# Fitting a Minibinder to an L,D-Transpeptidase Domain

How does a small protein hold a surface where oily side chains, charges and exposed backbone lie side by side, each asking for a different partner? Our target, an L,D-TPase catalytic domain-containing protein from Caldilineaceae, poses this problem to a 68-residue binder with one helix and three strands. Every structure and outcome here is computed, not measured.

Target sequence: MEKPPLPFSAPLVGPLIKRAPMSDIEKRTTAFLPTDEFLARLTPIEMPDEDRWIRVDLSEQVTIVYENGKAIRGFVISSGLPRTPTVTGEFRIRMKVRSQTMSGGSGASYYYLPNVQWVQYFYGEYAFHGTYWHSDFGRPKSRGCINMTNADAKWLFDWAGPVWDGKTTWFRSTPDNPGTLVIVHE

Starting binder: QELTDEELAAELDERAEAVRAEARDNGFEELEFRAEANPQGRRMKMFRFRRRATGRETVVALFTISSV

Backbone model:
Amino acid sequence: MEKPPLPFSAPLVGPLIKRAPMSDIEKRTTAFLPTDEFLARLTPIEMPDEDRWIRVDLSEQVTIVYENGKAIRGFVISSGLPRTPTVTGEFRIRMKVRSQTMSGGSGASYYYLPNVQWVQYFYGEYAFHGTYWHSDFGRPKSRGCINMTNADAKWLFDWAGPVWDGKTTWFRSTPDNPGTLVIVHE
Amino acid sequence: QELTDEELAAELDERAEAVRAEARDNGFEELEFRAEANPQGRRMKMFRFRRRATGRETVVALFTISSV
């Protein structure tokens, strides 16, 4: 069994001081304005009674953002692989993490990813987050999370509740600052 | 060869203790810890640490299976 790297004693990868301008990968976006024709192709779902909510269509590999009953923005995303599917259901964003190290799996499925940005957990370990290690948006790639470009993950992080205070590293929703509804469907 | 859910949980526990020990050895203070499990058997352990020398915080999230 290969021992995973330890986060504090190994040479830093992507340390905390940014000295160069944002990379080309940091500027990438898959954002689009959904047309009525596009929306008509999505699996029909009951529209929730929410001012703001997020739709994740796994079959189309898109996230659609709704405001006051109107789809205002779409993103092409990458969700879980067939063996590690993204959970379906209705959820609320409950935790935001500006940047974190993510690690898991075992053997051939082991991974270690420092500096994962714009993380928004909505159920257990499932989250939206930025992605610097691949650009295969439009088809399933992840082990369950909803992978977005860093720029798109930031946009969603800023738009969705809970409204972040701009400084707390590990930020939670509260009854007075609730998470935005997330509906994940096939 | 895939590990069982119990074996993955044990690996997660072992890794979490290793991370905790490394943090102590490198001058980090553990500020917060959260463990979650869902009905599908997936588990997550999250730490919030602060380096004592600088006050800078970092978050480490460990998973039994995937969520990247």

Each design makes two changes to the parent sequence, meaning the best binder so far.

## The second strand and its surroundings

Binder Met44, on the second strand, rests against target Tyr121 and Glu125, while Ser66 in the binder's tail hydrogen-bonds to the backbone of target Arg143. Do M44W and S66W improve binding? No, the prediction is a regression. Trp44 meets target Gly124 and Glu125 but misses Tyr121, and Trp66 only grazes the surface. Both of these larger side chains may fit poorly; the tail also loses hydrogen bonds.

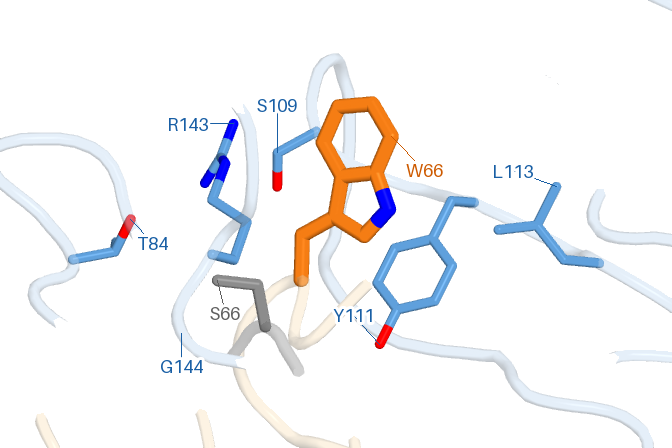
S66W near target Tyr111 and Arg143, with the old side chain gray, the new one orange and target residues blue. Only one of the repeated predictions is pictured each time, with dashes for its possible hydrogen bonds; some don't hold up in repeat predictions, and the text doesn't count them.

Binder Pro39, in a loop, brushes target Tyr123, and Arg56 on the binder's third strand has no lasting partner. How do P39S and R56K alter the interaction? They leave it essentially unaltered in the model. Neither newcomer holds a contact, so these positions probably contribute little.

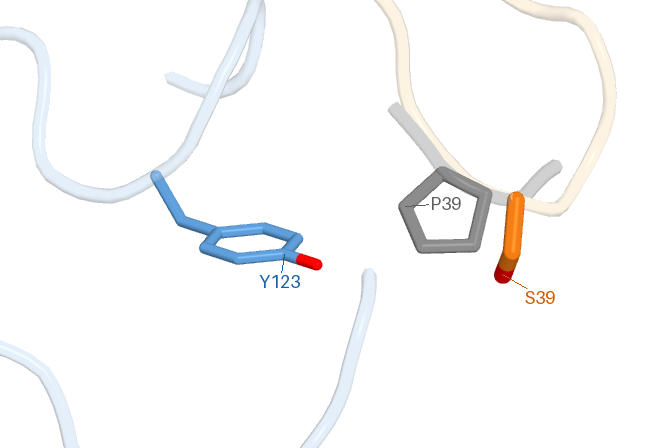
P39S beside target Tyr123.

Binder Glu32, on the first strand, lies against target Trp170 and pairs with Arg172. Binder Arg42, on the second, forms a salt bridge with target Glu125 and hydrogen bonds with Tyr126 and the Arg143 backbone. What is your verdict on E32Y with R42I: help, hindrance or neither? A severe predicted hindrance. Tyr32 keeps its neighbors without the salt bridge, Ile42 holds nothing, and the binder shifts. Losing both charge pairs is the likely cause, though their shares are unknown.

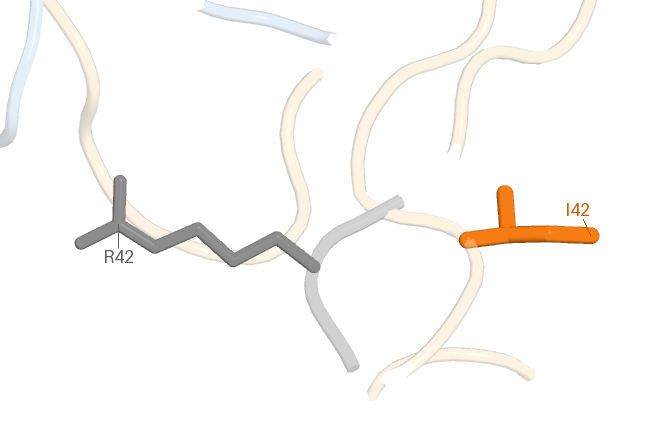
R42I, with the parent binder laid onto the new pose and no target residue near enough to draw.

Binder Glu2, near the N-terminus, has no steady partner, while its second-strand Met46 nestles among target Met95, Tyr121 and Trp170. Does E2L with M46Q retain, exceed or fall short of the parent's binding? It is predicted to fall short. Leu2 stays unengaged; Gln46 keeps target Trp170 and hydrogen-bonds to Gln100 and Tyr121, but loses Met95. This largely nonpolar patch may not repay an amide for shedding its water.

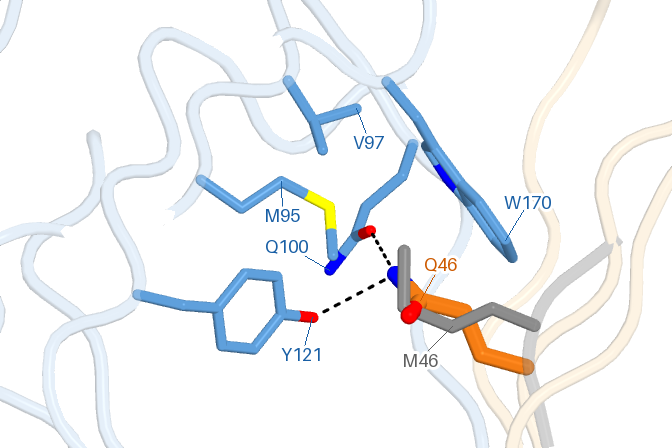
M46Q among target Met95, Gln100, Tyr121 and Trp170.

Binder Arg42 has its network around target Glu125, and binder Ala61, on the third strand, pairs backbone to backbone with target Thr101 and Ser103. Would adopting R42K and A61K improve our binder? No, it is a major predicted setback. No reliable placement emerges, so contacts cannot explain it. Lysine may fail to reproduce arginine's hydrogen bonds at 42, or be too long at 61.

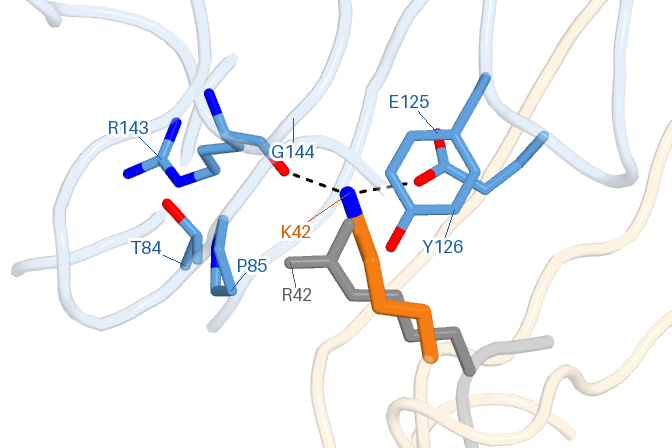
R42K near target Glu125, Tyr126 and Arg143.

## The helix and the outer strands

Asn26, on the binder's helix, touches target Phe8. Arg34, on its first strand, lies against target Met95 and Trp170, close to the positive Arg94 and Arg172. Does N26R with R34L gain or lose affinity? It gains predicted affinity and becomes the parent sequence. Both new residues keep the old packing partners, and binder Val19 and Thr58 now also reach target Phe8. Leucine plausibly relieves charge repulsion while suiting its nonpolar neighbors, but neither change is tested alone.

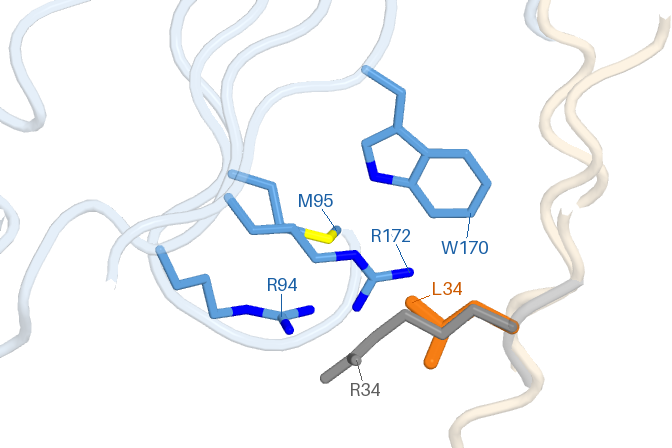
R34L among target Arg94, Met95, Trp170 and Arg172.

Binder Arg26 leans on target Phe8, and binder Phe63, on the third strand, on target Met102 and Glu125. Are R26Y and F63W an improvement? No, a large computed regression. Tyr26 adds target Ser9, and Trp63 adds target Tyr111 and Cys145 with backbone pairing intact, while binder Val19 leaves target Phe8. These contacts do not explain so large a drop.

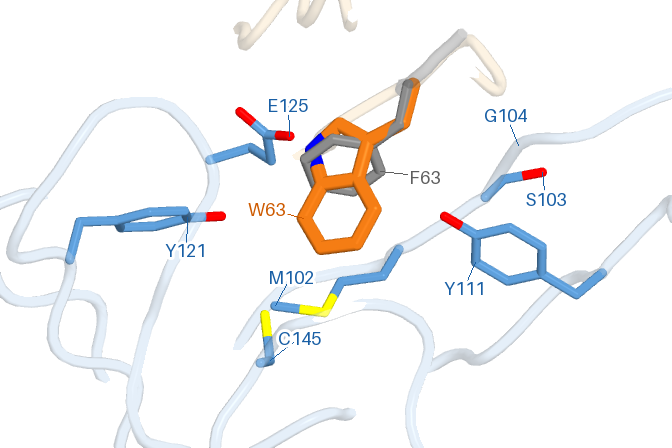
F63W near target Met102, Tyr111, Glu125 and Cys145.

Arg15, on the binder's helix, contacts target Pro4 and Tyr110, while binder Glu32 pairs with target Arg172. What do R15T and E32L do to the interaction? They greatly diminish it in the model, leaving no trustworthy pose. Both designs that remove Glu32 fare badly, which suggests its charge matters, though each carries another change.

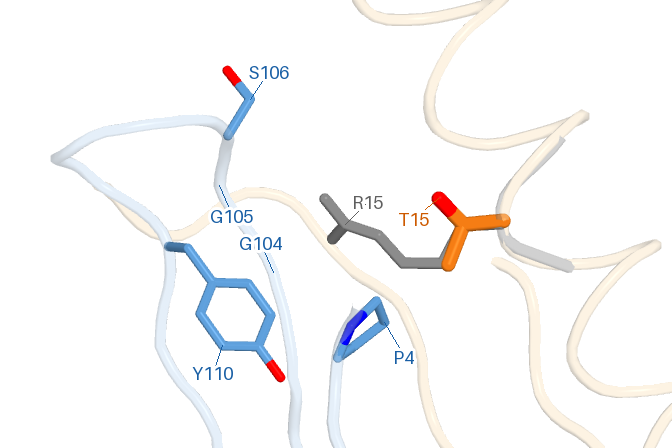
R15T laid onto the parent's pose, near target Pro4, Ser106 and Tyr110.

At opposite ends of the binder, Leu3 skims target Ser106, and Ile65 skims target Thr84, Tyr111 and Glu125. Do L3F and I65T help or hinder? Neither, really, by prediction. Phe3 has no stable partner and Thr65 only grazes target Tyr111 and Glu125, so probably little is at stake.

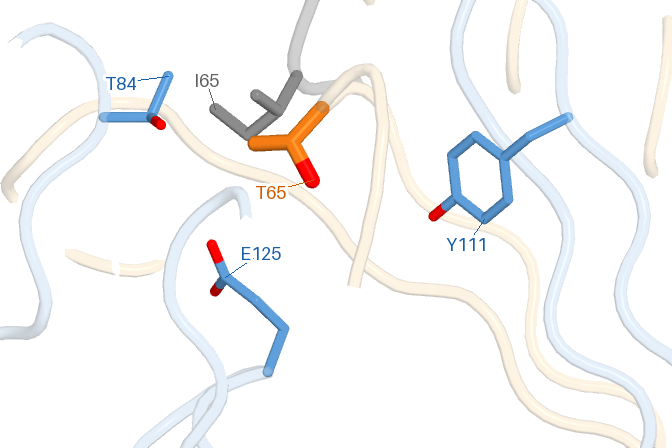
I65T near target Thr84, Tyr111 and Glu125.

Return to binder Arg15, against target Pro4 and Tyr110, and binder Ala61, whose backbone pairs with target Thr101 and Ser103. Does R15H with A61S match, exceed or trail the parent? It exceeds it in predicted binding and becomes the parent sequence. His15 keeps target Tyr110. Ser61 preserves the pairing and adds hydrogen bonds to target Gln100 and Tyr121. A small hydroxyl reaching two polar partners is a plausible reason, although His15 may contribute.

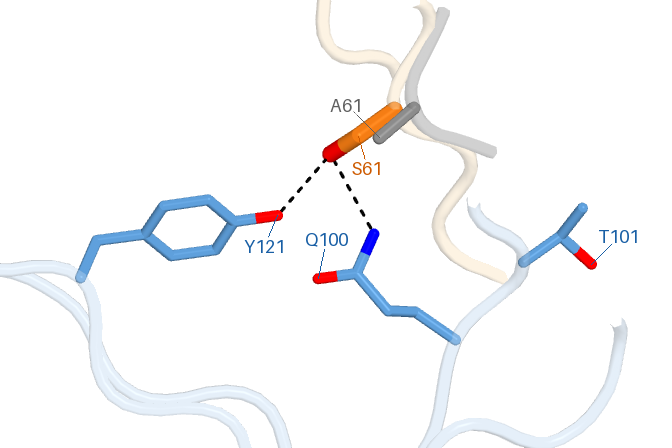
A61S beside target Gln100, Thr101 and Tyr121.

Binder Phe49, on the second strand, touches target Phe8, and binder Ser61 bonds to target Gln100 and Tyr121. Would switching to F49M and S61H serve us better? No, the model shows a large setback, with no dependable pose to inspect. Histidine, like lysine earlier, may crowd the paired strands at 61, but losing the ring at 49 could also matter.

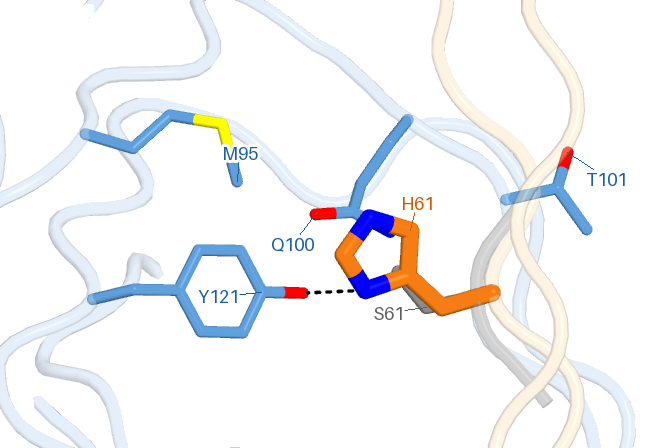
S61H among target Met95, Gln100, Thr101 and Tyr121.

## The rim of the interface

Along the binder's helix, Glu11 hydrogen-bonds to target Ser106, and Glu22 lies against target Leu6 and Phe8. Do E11L and E22D gain or lose affinity? Neither; predicted affinity is about unchanged. Leu11 merely brushes target Met1 and Ser106, and the shorter Asp22 keeps only target Leu6. The lost contacts appear dispensable.

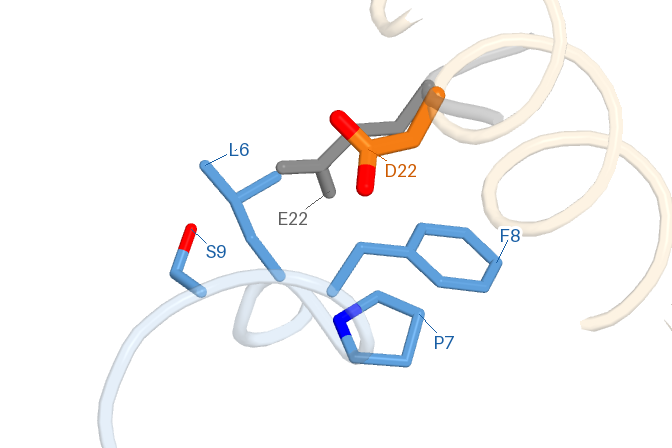
E22D near target Leu6, Pro7, Phe8 and Ser9.

Binder Asn38, on the first strand, meets target Tyr123, and binder Thr58, on the third, meets target Phe8. Do N38L and T58E improve binding? No; it is predicted to be neither better nor worse. Glu58 keeps its partner and Leu38 adds target Gly124 and Tyr126, apparently to little benefit.

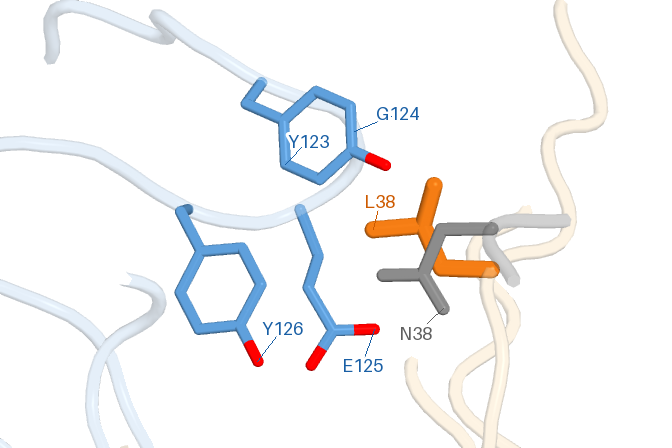
N38L beside target Tyr123, Gly124 and Tyr126.

Binder Glu36, on the first strand, forms a salt bridge with target Arg94, and binder Glu57, on the third, hydrogen-bonds to target Thr169. How do E36Y and E57Q affect the interaction? The modelled interaction is diminished. Gln57 keeps its bond, but Tyr36 trades the salt bridge for contact with target Gly124, and binder Leu34 loses target Met95. The missing charge pair is the likeliest cause.

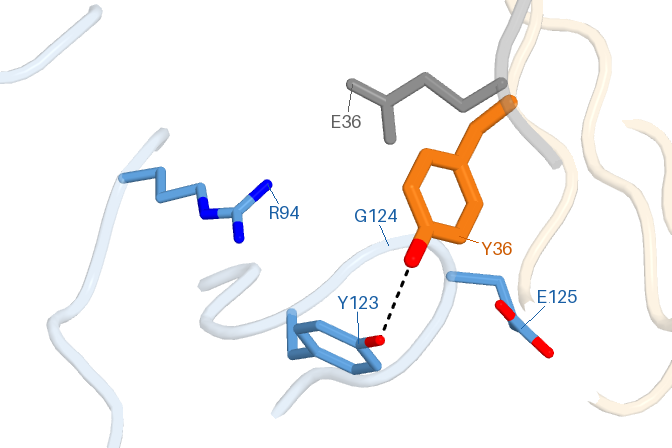
E36Y near target Arg94, Tyr123 and Gly124.

Gln40, in a binder loop, grazes target Val87 and Tyr123, while binder Ile65 now rests on target Gly105, Tyr111 and Arg143. Your verdict on Q40M with I65F? Neither help nor hindrance is predicted. Met40 skims target Tyr126, Phe65 skims target Gly105 and Tyr111, and binder Phe63 loses its backbone bond to Gly105. These loop positions seem tolerant.

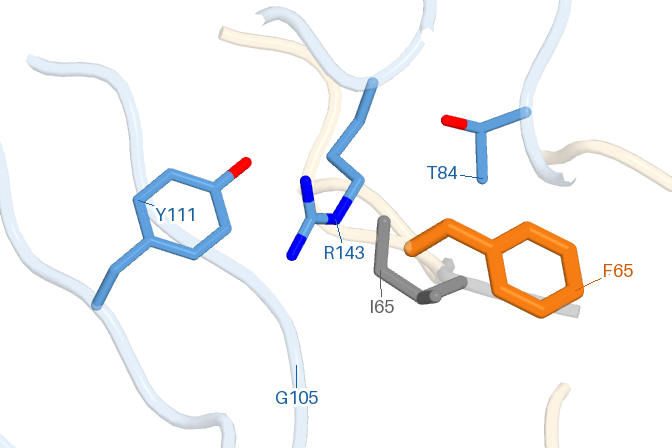
I65F near target Gly105, Tyr111 and Arg143.

## The interface as a whole

The best design carries R15H, N26R, R34L and A61S, and is predicted to bind far better than the start.

Final binder: QELTDEELAAELDEHAEAVRAEARDRGFEELEFLAEANPQGRRMKMFRFRRRATGRETVVSLFTISSV

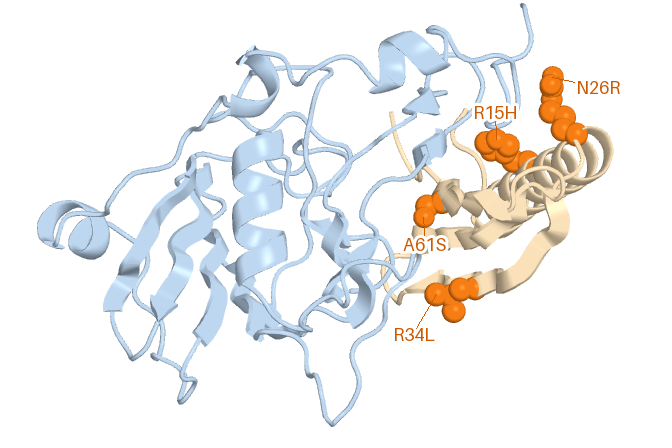
The final complex, with the target pale blue, the binder pale orange and side chains that differ from the start as orange spheres.

So what does this target want? The predictions favor a binder strand that pairs, through positions 59, 61 and 63, with target Thr101, Ser103 and Gly105, with a small hydrogen-bonding serine at 61. They favor nonpolar binder Leu34 and Met46 against target Met95 and Trp170, and binder Met44 against target Tyr121. Around target Phe8, the best design keeps a largely hydrophobic cradle that includes binder Val19, Phe28 and Phe49.

They also favor complementary charges: binder Glu32, Glu36 and Arg42 facing target Arg172, Arg94 and Glu125, respectively. Because the changes come in pairs, each warning is an inference, but the predictions argue against breaking those salt bridges, placing positive charge at 34, making 46 polar, putting a large residue at 61, or using tryptophan at 44, 63 or 66.